Minibinder edits against a fungal 3,4-dihydroxy-2-butanone 4-phosphate synthase

A lone tyrosine stands out at this site on fungal 3,4-dihydroxy-2-butanone 4-phosphate synthase, an enzyme of riboflavin biosynthesis. It lies on a strand, among loops that mix polar and hydrophobic residues. All structures and binding effects described here are computed, not measured.

Target sequence: MFDSIEAALDDFRVGRFVIIMDDETRENEGDLVLAAQYMTPEKMAFMVRYTSGLVCVPLTAERLDLLDIPMMVACNTDKMKTAYTVTVDFNETSTGISARDRALTVRMLVDPSVTDPQLFNRPGHVLPLKAREGGVLVRQGHTEAAIDADMCKLSGLHLGAAICELVKEDGSMSRRDDCLIFSKEYNIRIITIHSLIEYIQSKNEK

Starting binder sequence: MSRLEEFMDMMREELGMNDDDPEDEEFMRRFERMMRRIGRAEDFDEGEFTPEERREQRELWQEFVERHEAYRERRARR

The predicted pose of the binder on its target:
Amino acid sequence: MFDSIEAALDDFRVGRFVIIMDDETRENEGDLVLAAQYMTPEKMAFMVRYTSGLVCVPLTAERLDLLDIPMMVACNTDKMKTAYTVTVDFNETSTGISARDRALTVRMLVDPSVTDPQLFNRPGHVLPLKAREGGVLVRQGHTEAAIDADMCKLSGLHLGAAICELVKEDGSMSRRDDCLIFSKEYNIRIITIHSLIEYIQSKNEK
Amino acid sequence: MSRLEEFMDMMREELGMNDDDPEDEEFMRRFERMMRRIGRAEDFDEGEFTPEERREQRELWQEFVERHEAYRERRARR
Repeated sequence: MFDSIEAALDDFRVGRFVIIMDDETRENEGDLVLAAQYMTPEKMAFMVRYTSGLVCVPLTAERLDLLDIPMMVACNTDKMKTAYTVTVDFNETSTGISARDRALTVRMLVDPSVTDPQLFNRPGHVLPLKAREGGVLVRQGHTEAAIDADMCKLSGLHLGAAICELVKEDGSMSRRDDCLIFSKEYNIRIITIHSLIEYIQSKNEK
Repeated sequence: MSRLEEFMDMMREELGMNDDDPEDEEFMRRFERMMRRIGRAEDFDEGEFTPEERREQRELWQEFVERHEAYRERRARR
């Protein structure tokens, strides 16, 4: 069964993975999610091993502007489409591909002391995403659910997370039951975007 | 739909890719293959990619950037 939002936030806040499932009409796919500030080579290796490996980092528009990371394609704000930016590698990586290098890039993307756009090479191997202002209440996607406005902000963390889609051993996308089994096997909290939305709405009187 | 599939669909729209153009289709196929290969790379600095493969990755990313800029410029001119 799915975990409470409070239980997931407790884990997320201390640098543990959580799984966030989308709605049933969206293929019931789940993302492995980690606050970007806690990314380590070991956690990146775990993420890459059990996901598609296309590691994305939702960031605020403010952060992306500060680092001068533009949209990858010139698309108008499509409410249903993910807002991909150009890919990046942190300047001090080697190839940029390894778990060590991708973990460094992910951490530097959210490190508030990192403000110089020239510290990121373009293109790279980590894919920032532009989160819609207003969070998951405005757009019900993994980008917003995992991001700064919701999980990170509710946890008091630097705004940004690493997300990647869970896959089965044959490389096909993990569905609801696959993600529930994975959650149990690895003791990772699992929540839904729907439950997160309800939680946020209940907290809005605060 | 996987995030890679969604990204490739968006590329077709945003870059003005023509499915009937063999050059566009070959670029899209090579780029998608590259993305899947990068996704499977684990804790290896260079062990899973040959120097030739790394060169191809850099070339494909550069070509993507050039196609994106060219298409955006054409759309801006109308």

The binder has 78 residues and initially lacks a reliable modelled pose. Each step edits the running best and is compared with it.

Step 1. F49D replaces a binder loop phenylalanine, whose contacts cannot be assigned without a pose. The edit is predicted to strengthen binding and is carried forward. Asp49 hydrogen bonds to target His125, which suggests that a small polar acceptor helps locate this loop in a way a phenyl ring cannot.

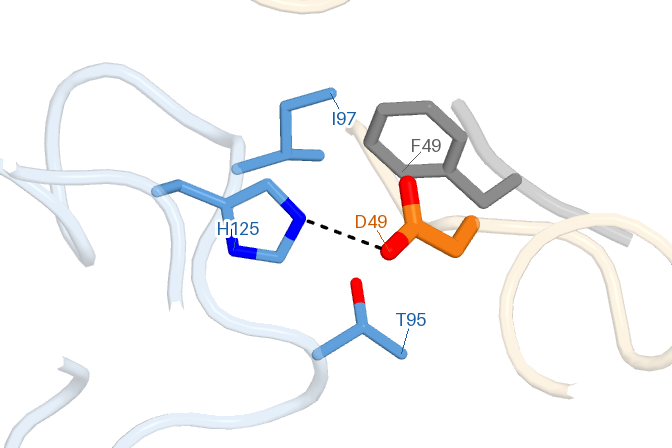
F49D near target Thr95, Ile97 and His125, with the old binder laid onto the new pose; in all close-ups the old side chain is gray, the new one orange and the target blue. Here and below, any dashes link polar atoms that lie close in one sampled model; a bond that most other predictions lack is treated as absent in the text.

Step 2. E13P removes a helix 1 glutamate that forms a salt bridge with target Lys81. The computed effect is strongly unfavorable, and no dependable pose remains. Proline both forfeits the charge pair and disrupts helical hydrogen bonding, so either could be responsible.

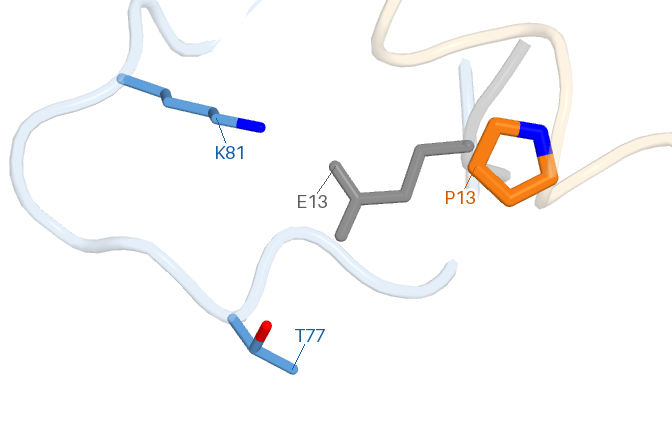
E13P beside target Thr77 and Lys81.

Step 3. E14Q+G39L alters a glutamate resting against target Val73 and a helix 2 glycine that grazes target Val48, Ser52, Gly53 and Leu54. Binding is predicted to weaken greatly, and the pose becomes uncertain. A branched leucine may crowd this close approach, but its effect cannot be separated from the loss of charge at position 14.

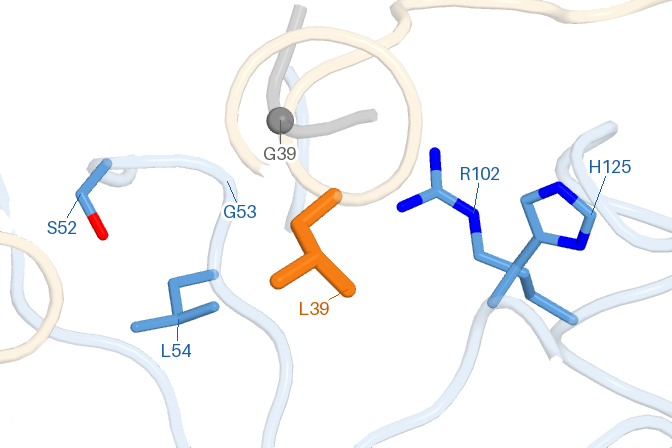
G39L with target Ser52, Gly53, Leu54, Arg102 and His125.

Step 4. W61Y+F64Y changes two helix 3 aromatics: Trp61 lies against target Met72, Thr87 and Pro123, and Phe64 against Met72. The pair is computed to be highly favorable and joins the running best. Tyr61 contacts Val86 and Pro123, while Tyr64 keeps its Met72 contact and adds a hydrogen bond to that residue's backbone. Binder Met10 also reaches target Lys81, Glu14 bonds to the Ala74 backbone and Phe31 meets Met72, although binder Gln57 and His68 lose contacts. The smaller ring and the new bond plausibly seat the helices better, but neither edit can be credited alone.

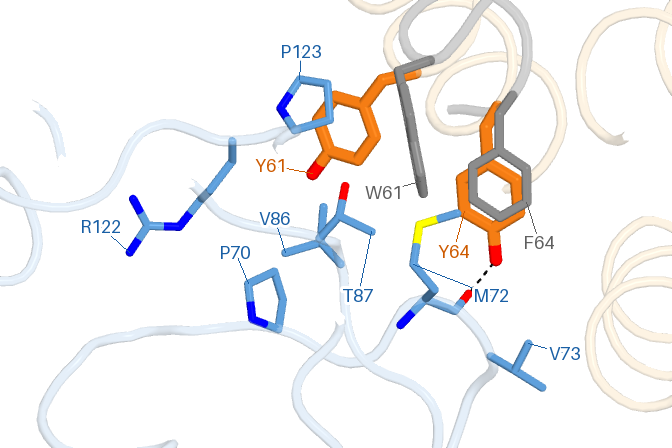
W61Y+F64Y among target Met72, Val86, Thr87 and Pro123.

Step 5. R3I+L4K+E48V replaces three interface residues. Arg3 forms a salt bridge with target Asp31 and lies against Tyr84 and Glu165, bonding to both through backbone hydrogen bonds. Leu4 contacts target Leu54, and Glu48 hydrogen bonds to target Ser94 and Thr95, close to the like charge of Asp101. Predicted binding is much weaker. Ile3 keeps the backbone bonds and touches Cys56, Tyr84 and Ile163, Lys4 stays against Leu54, and Val48 only brushes Ile97. Hydrophobic contact apparently fails to repay the lost polar bonds, even with the repulsion removed.

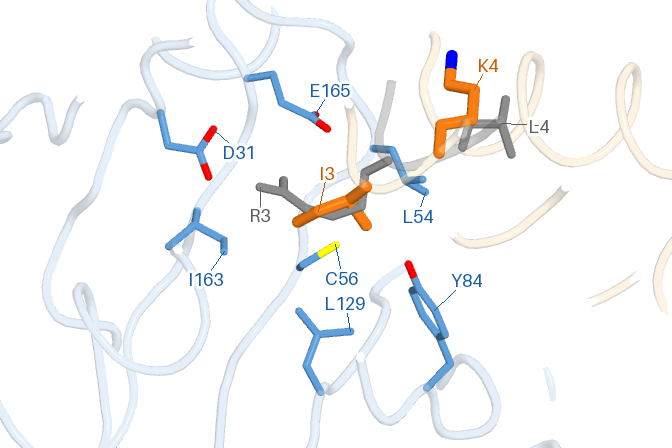
R3I+L4K near target Asp31, Leu54, Cys56, Tyr84, Ile163 and Glu165.

Step 6. M1L+F44Y+Y61I edits Met1, which has a backbone hydrogen bond to target Glu27; Phe44, which touches target Ala45 and Val48 and pairs with the Ala99 backbone; and Tyr61, set against Val86 and Pro123. The combination is computed to be very unfavorable. Leu1 merely skims target Glu29, Tyr44 shifts to Pro41 and Glu42 with added hydrogen bonds, and Ile61 retains only Pro123. The displaced loop or the missing ring at position 61 could account for the decline.

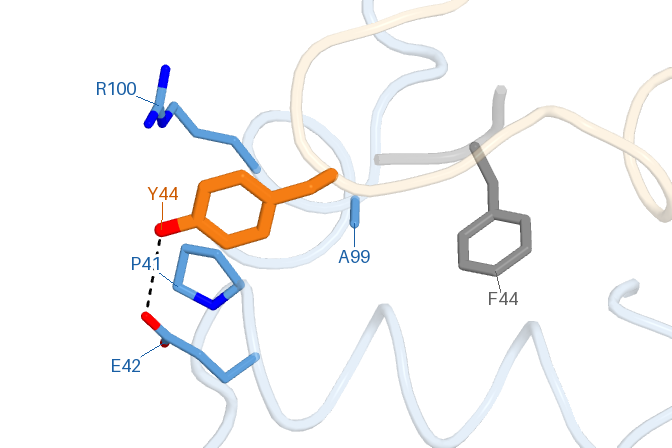
F44Y with target Pro41, Glu42, Ala99 and Arg100, the old binder laid onto the new pose.

Step 7. R3D+M35W+G47Q changes the arginine paired with target Asp31, a methionine against target Leu54, and a glycine in marginal contact with target Thr95, Ile97 and Ser98. These edits are predicted to weaken binding severely, leaving no trustworthy pose. An aspartate facing Asp31 and Glu165 would probably be repelled, and the two enlarged side chains may add crowding.

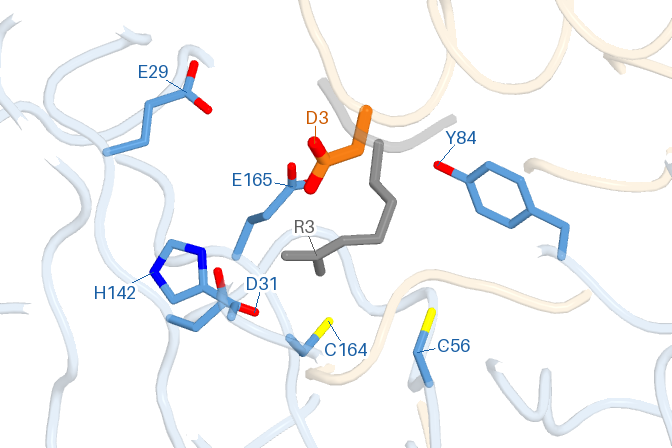
R3D near target Glu29, Asp31, Tyr84 and Glu165, the variant laid onto the earlier design's pose.

Step 8. S2D replaces a serine at the fringe of target Glu165 and Met173. Predicted binding is essentially unchanged, so the edit is not kept. Asp2 leans on Met173 without a new polar partner, consistent with a peripheral position.

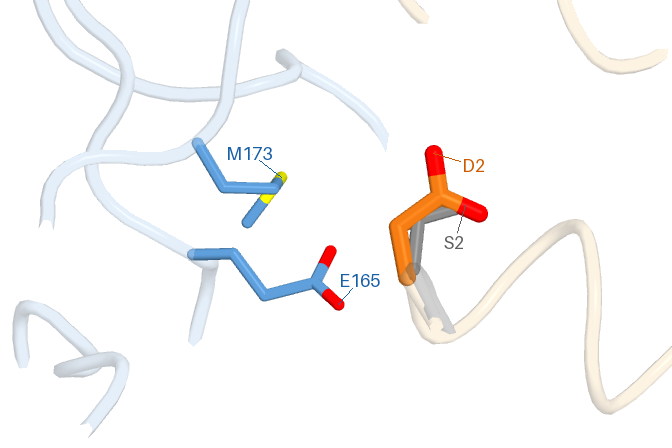
S2D beside target Glu165 and Met173.

Step 9. R3E+E13V alters the binder residues that form salt bridges with target Asp31 and Lys81. The result is computed to be sharply unfavorable, with no convincing pose. Glu3 would bring negative charge to an acidic patch, and valine cannot pair with lysine. Both losses are plausible causes, although their shares are unknown.

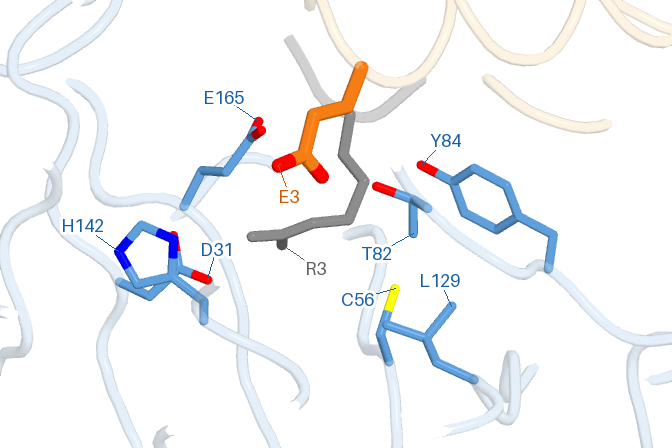
R3E with target Asp31, Tyr84, His142 and Glu165.

Step 10. M11L+E42G+E46D changes a methionine that lightly touches target Met72 and Val73, a loop glutamate without a stable partner, and another that grazes target Ser98. Together they are predicted to strengthen binding, and all three are retained. Leu11 settles against Val73, whereas Gly42 and Asp46 only skim Val48 and Ser98, and binder Phe44 loses its backbone bond to target Ala99. Better hydrophobic fit at Val73 is a reasonable explanation, though a more flexible loop could also contribute.

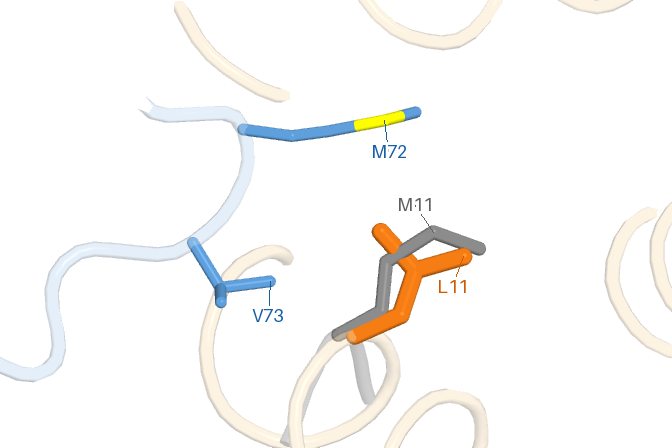
M11L next to target Met72 and Val73.

Step 11. E14Q, now on its own, replaces a glutamate that contacts target Val73 and Ala74 and hydrogen bonds to the Ala74 backbone. The edit is computed to be unfavorable. Gln14 keeps only Val73. Binder Met10, Leu11 and Phe31 lose their respective contacts with target Lys81, Val73 and Met72, while binder His68 moves onto Val73 and Ala74. A carboxylate is the stronger hydrogen bond acceptor and may hold this target loop in register with its neighbors.

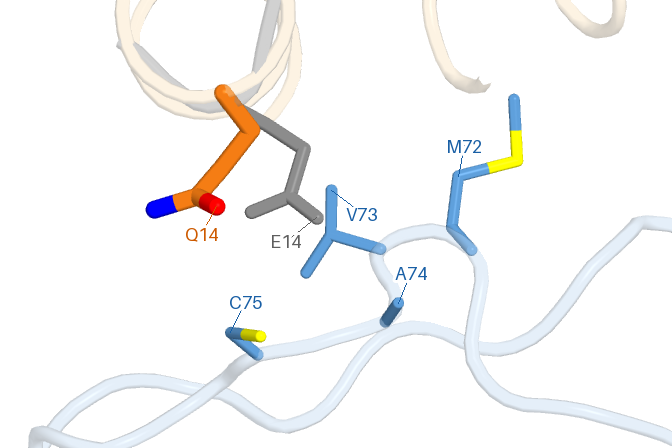
E14Q along target Met72, Val73, Ala74 and Cys75.

Step 12. D49F+Q57E+Y61W restores two starting residues and adds a charge. Asp49 bonds to target Thr95 and His125 and touches Ile97, Gln57 contacts target Pro123 and bonds to the Gly124 backbone, and Tyr61 lies against Val86 and Pro123. A large weakening of binding is predicted. Phe49 keeps only Ile97, Glu57 turns to bond with His125, and Trp61 trades Val86 for Met72. Binder Leu11, Phe31 and Glu48 also lose contacts. In light of step 1, losing the aspartate probably explains part of the decline.

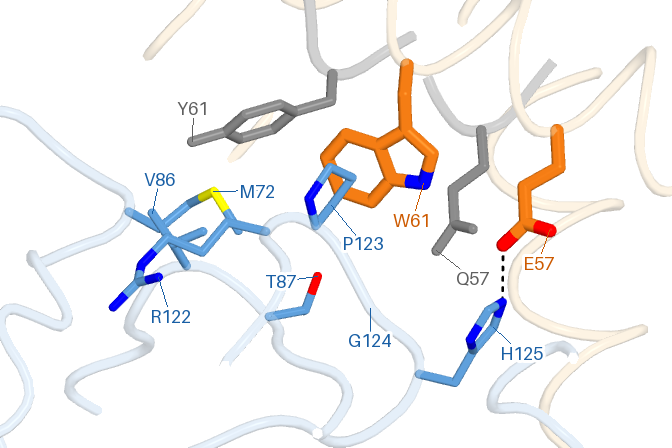
Y61W+Q57E near target Met72, Val86, Pro123, Gly124 and His125.

Step 13. M35V+R54H+Y64W edits binder residues that contact target Leu54, Thr95 and Met72, respectively, the last also through a hydrogen bond. The computed effect is markedly unfavorable. Val35 still reaches Leu54, but His54 has no lasting partner, and Trp64 touches Met72 without bonding to its backbone. Binder Leu4, Glu14 and Phe31 lose contacts too. The tyrosine hydroxyl may matter more than ring size, although the edits are confounded.

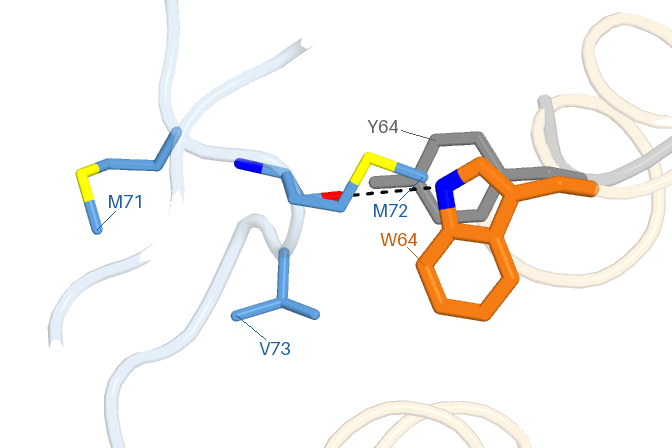
Y64W against target Met71, Met72 and Val73.

Step 14. M1R+D43K replaces a methionine that brushes target Glu29 and an aspartate with no consistent contact. The pair is computed to be roughly neutral and is set aside. Arg1 remains marginal, while Lys43 bonds to the backbone of target Val48, Arg49 and Thr51. Binder Glu14 and Gln57 gain hydrogen bonds, but Ile38 and Glu48 lose some, so gains and losses may cancel.

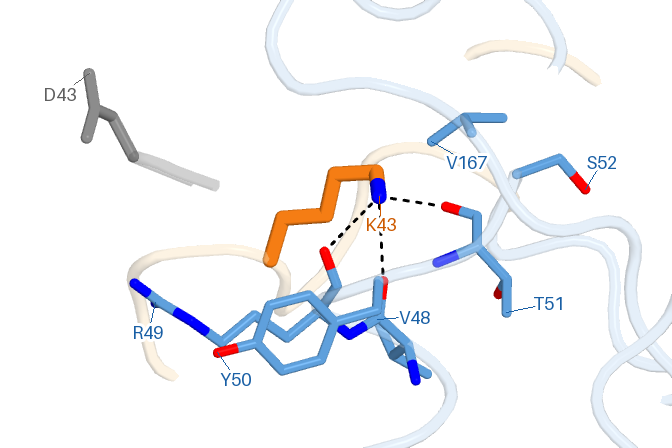
D43K with target Val48, Arg49 and Thr51, the old binder laid onto the new pose.

Step 15. E6R+E63L changes a glutamate that hydrogen bonds to target Thr82 and Tyr84, and another without a regular partner. Predicted binding hardly moves, and the running best stands. Arg6 forms salt bridges with target Glu27 and Glu29, while Leu63 stays unengaged. Binder Arg3 gains salt bridges with Glu27, Glu29 and Glu165 but gives up its Tyr84 contact and backbone bonds. One polar network seems to substitute for another of similar value.

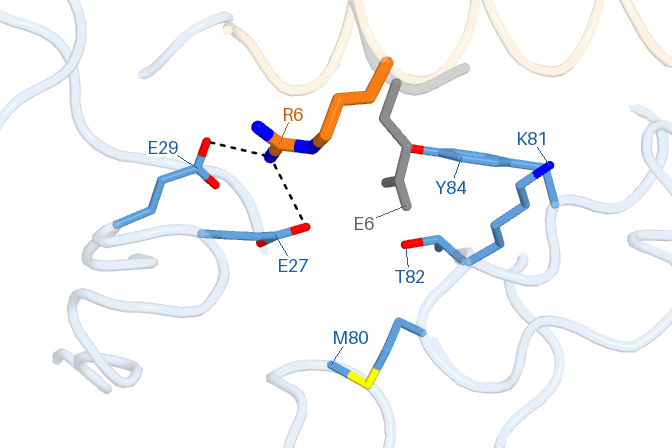
E6R among target Glu27, Glu29, Thr82 and Tyr84.

Step 16. M1R+G39M edits residues in faint contact with target Glu29 and with target Ser52, Gly53 and Leu54, respectively. No appreciable change in binding is predicted, and neither edit is kept. Arg1 makes a backbone hydrogen bond to Glu29, and Met39 lies along residues 52 to 54 of the target as binder Leu4 loses Leu54. Position 39 can evidently hold a flexible side chain, so bulk alone is unlikely to explain step 3.

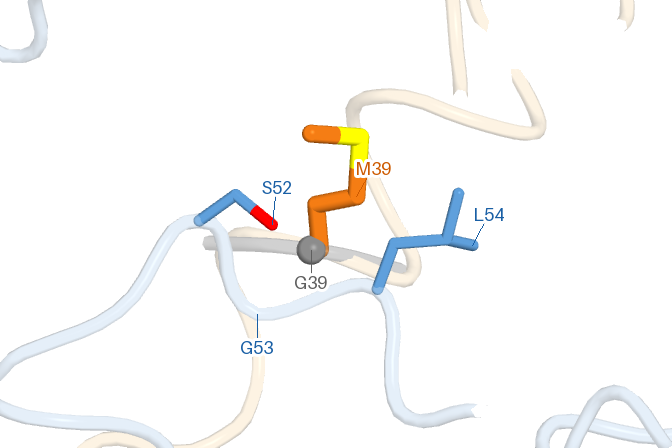
G39M beside target Ser52, Gly53 and Leu54.

Step 17. E14L+R54N replaces the glutamate bonded to the target Ala74 backbone and the arginine lying against target Thr95. The edits are predicted to weaken binding substantially. Leu14 keeps only Val73, and Asn54 scarcely reaches Thr95. Binder Leu11 and Phe31 again lose their contacts, although Met1 and Gln57 gain hydrogen bonds. The resemblance to step 11 implicates the missing carboxylate, and the shorter residue at position 54 may add to the cost.

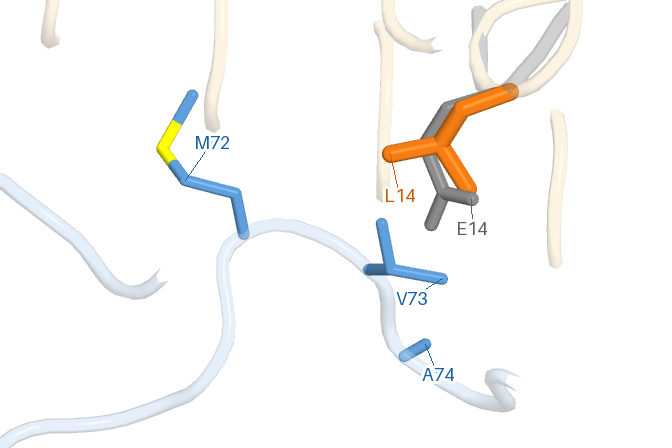
E14L near target Met72, Val73 and Ala74.

The best design overall is that of step 10, carrying M11L+E42G+E46D+F49D+W61Y+F64Y. Its modelled interface is confident, and its predicted binding is far stronger than that of the start.

Final binder sequence: MSRLEEFMDMLREELGMNDDDPEDEEFMRRFERMMRRIGRAGDFDDGEDTPEERREQRELYQEYVERHEAYRERRARR

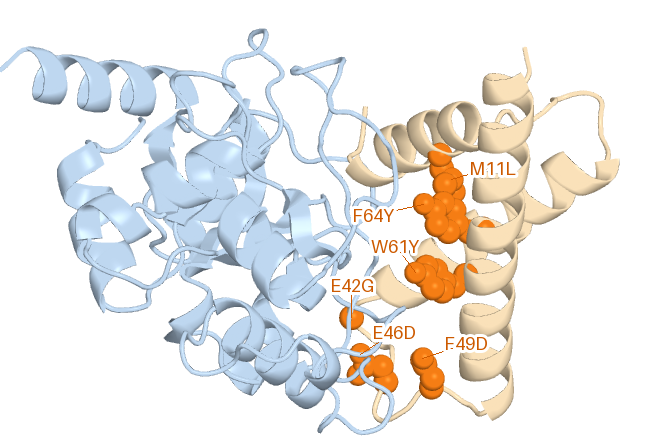
The final complex, with the target pale blue, the binder pale orange and side chains that differ from the start as orange spheres.

The predictions favor a binder that combines hydrophobic contact with well-placed polar anchors. Single edits support Asp49 at target His125, Glu14 at the target Ala74 backbone, and Glu13 over proline opposite target Lys81. Combined edits support Arg3 at the acidic patch around target Asp31, Tyr61 against Val86 and Pro123, Tyr64 at the Met72 backbone, and Leu11 against Val73. They also suggest keeping Glu48 and Arg54 near target Thr95. Binder Phe7, Met10 and Phe31 complete the nonpolar cover of target Met72, Val73 and Tyr84, while Leu4 and Met35 cover target Leu54.

The predictions disfavor proline at binder position 13, loss of the carboxylate at 14 or 49 and, less certainly, acidic residues at 3 or tryptophan at 61 or 64. Positions 1, 2, 6, 43 and 63 tolerate some change, but new contacts bring no predicted gain where they displace existing ones.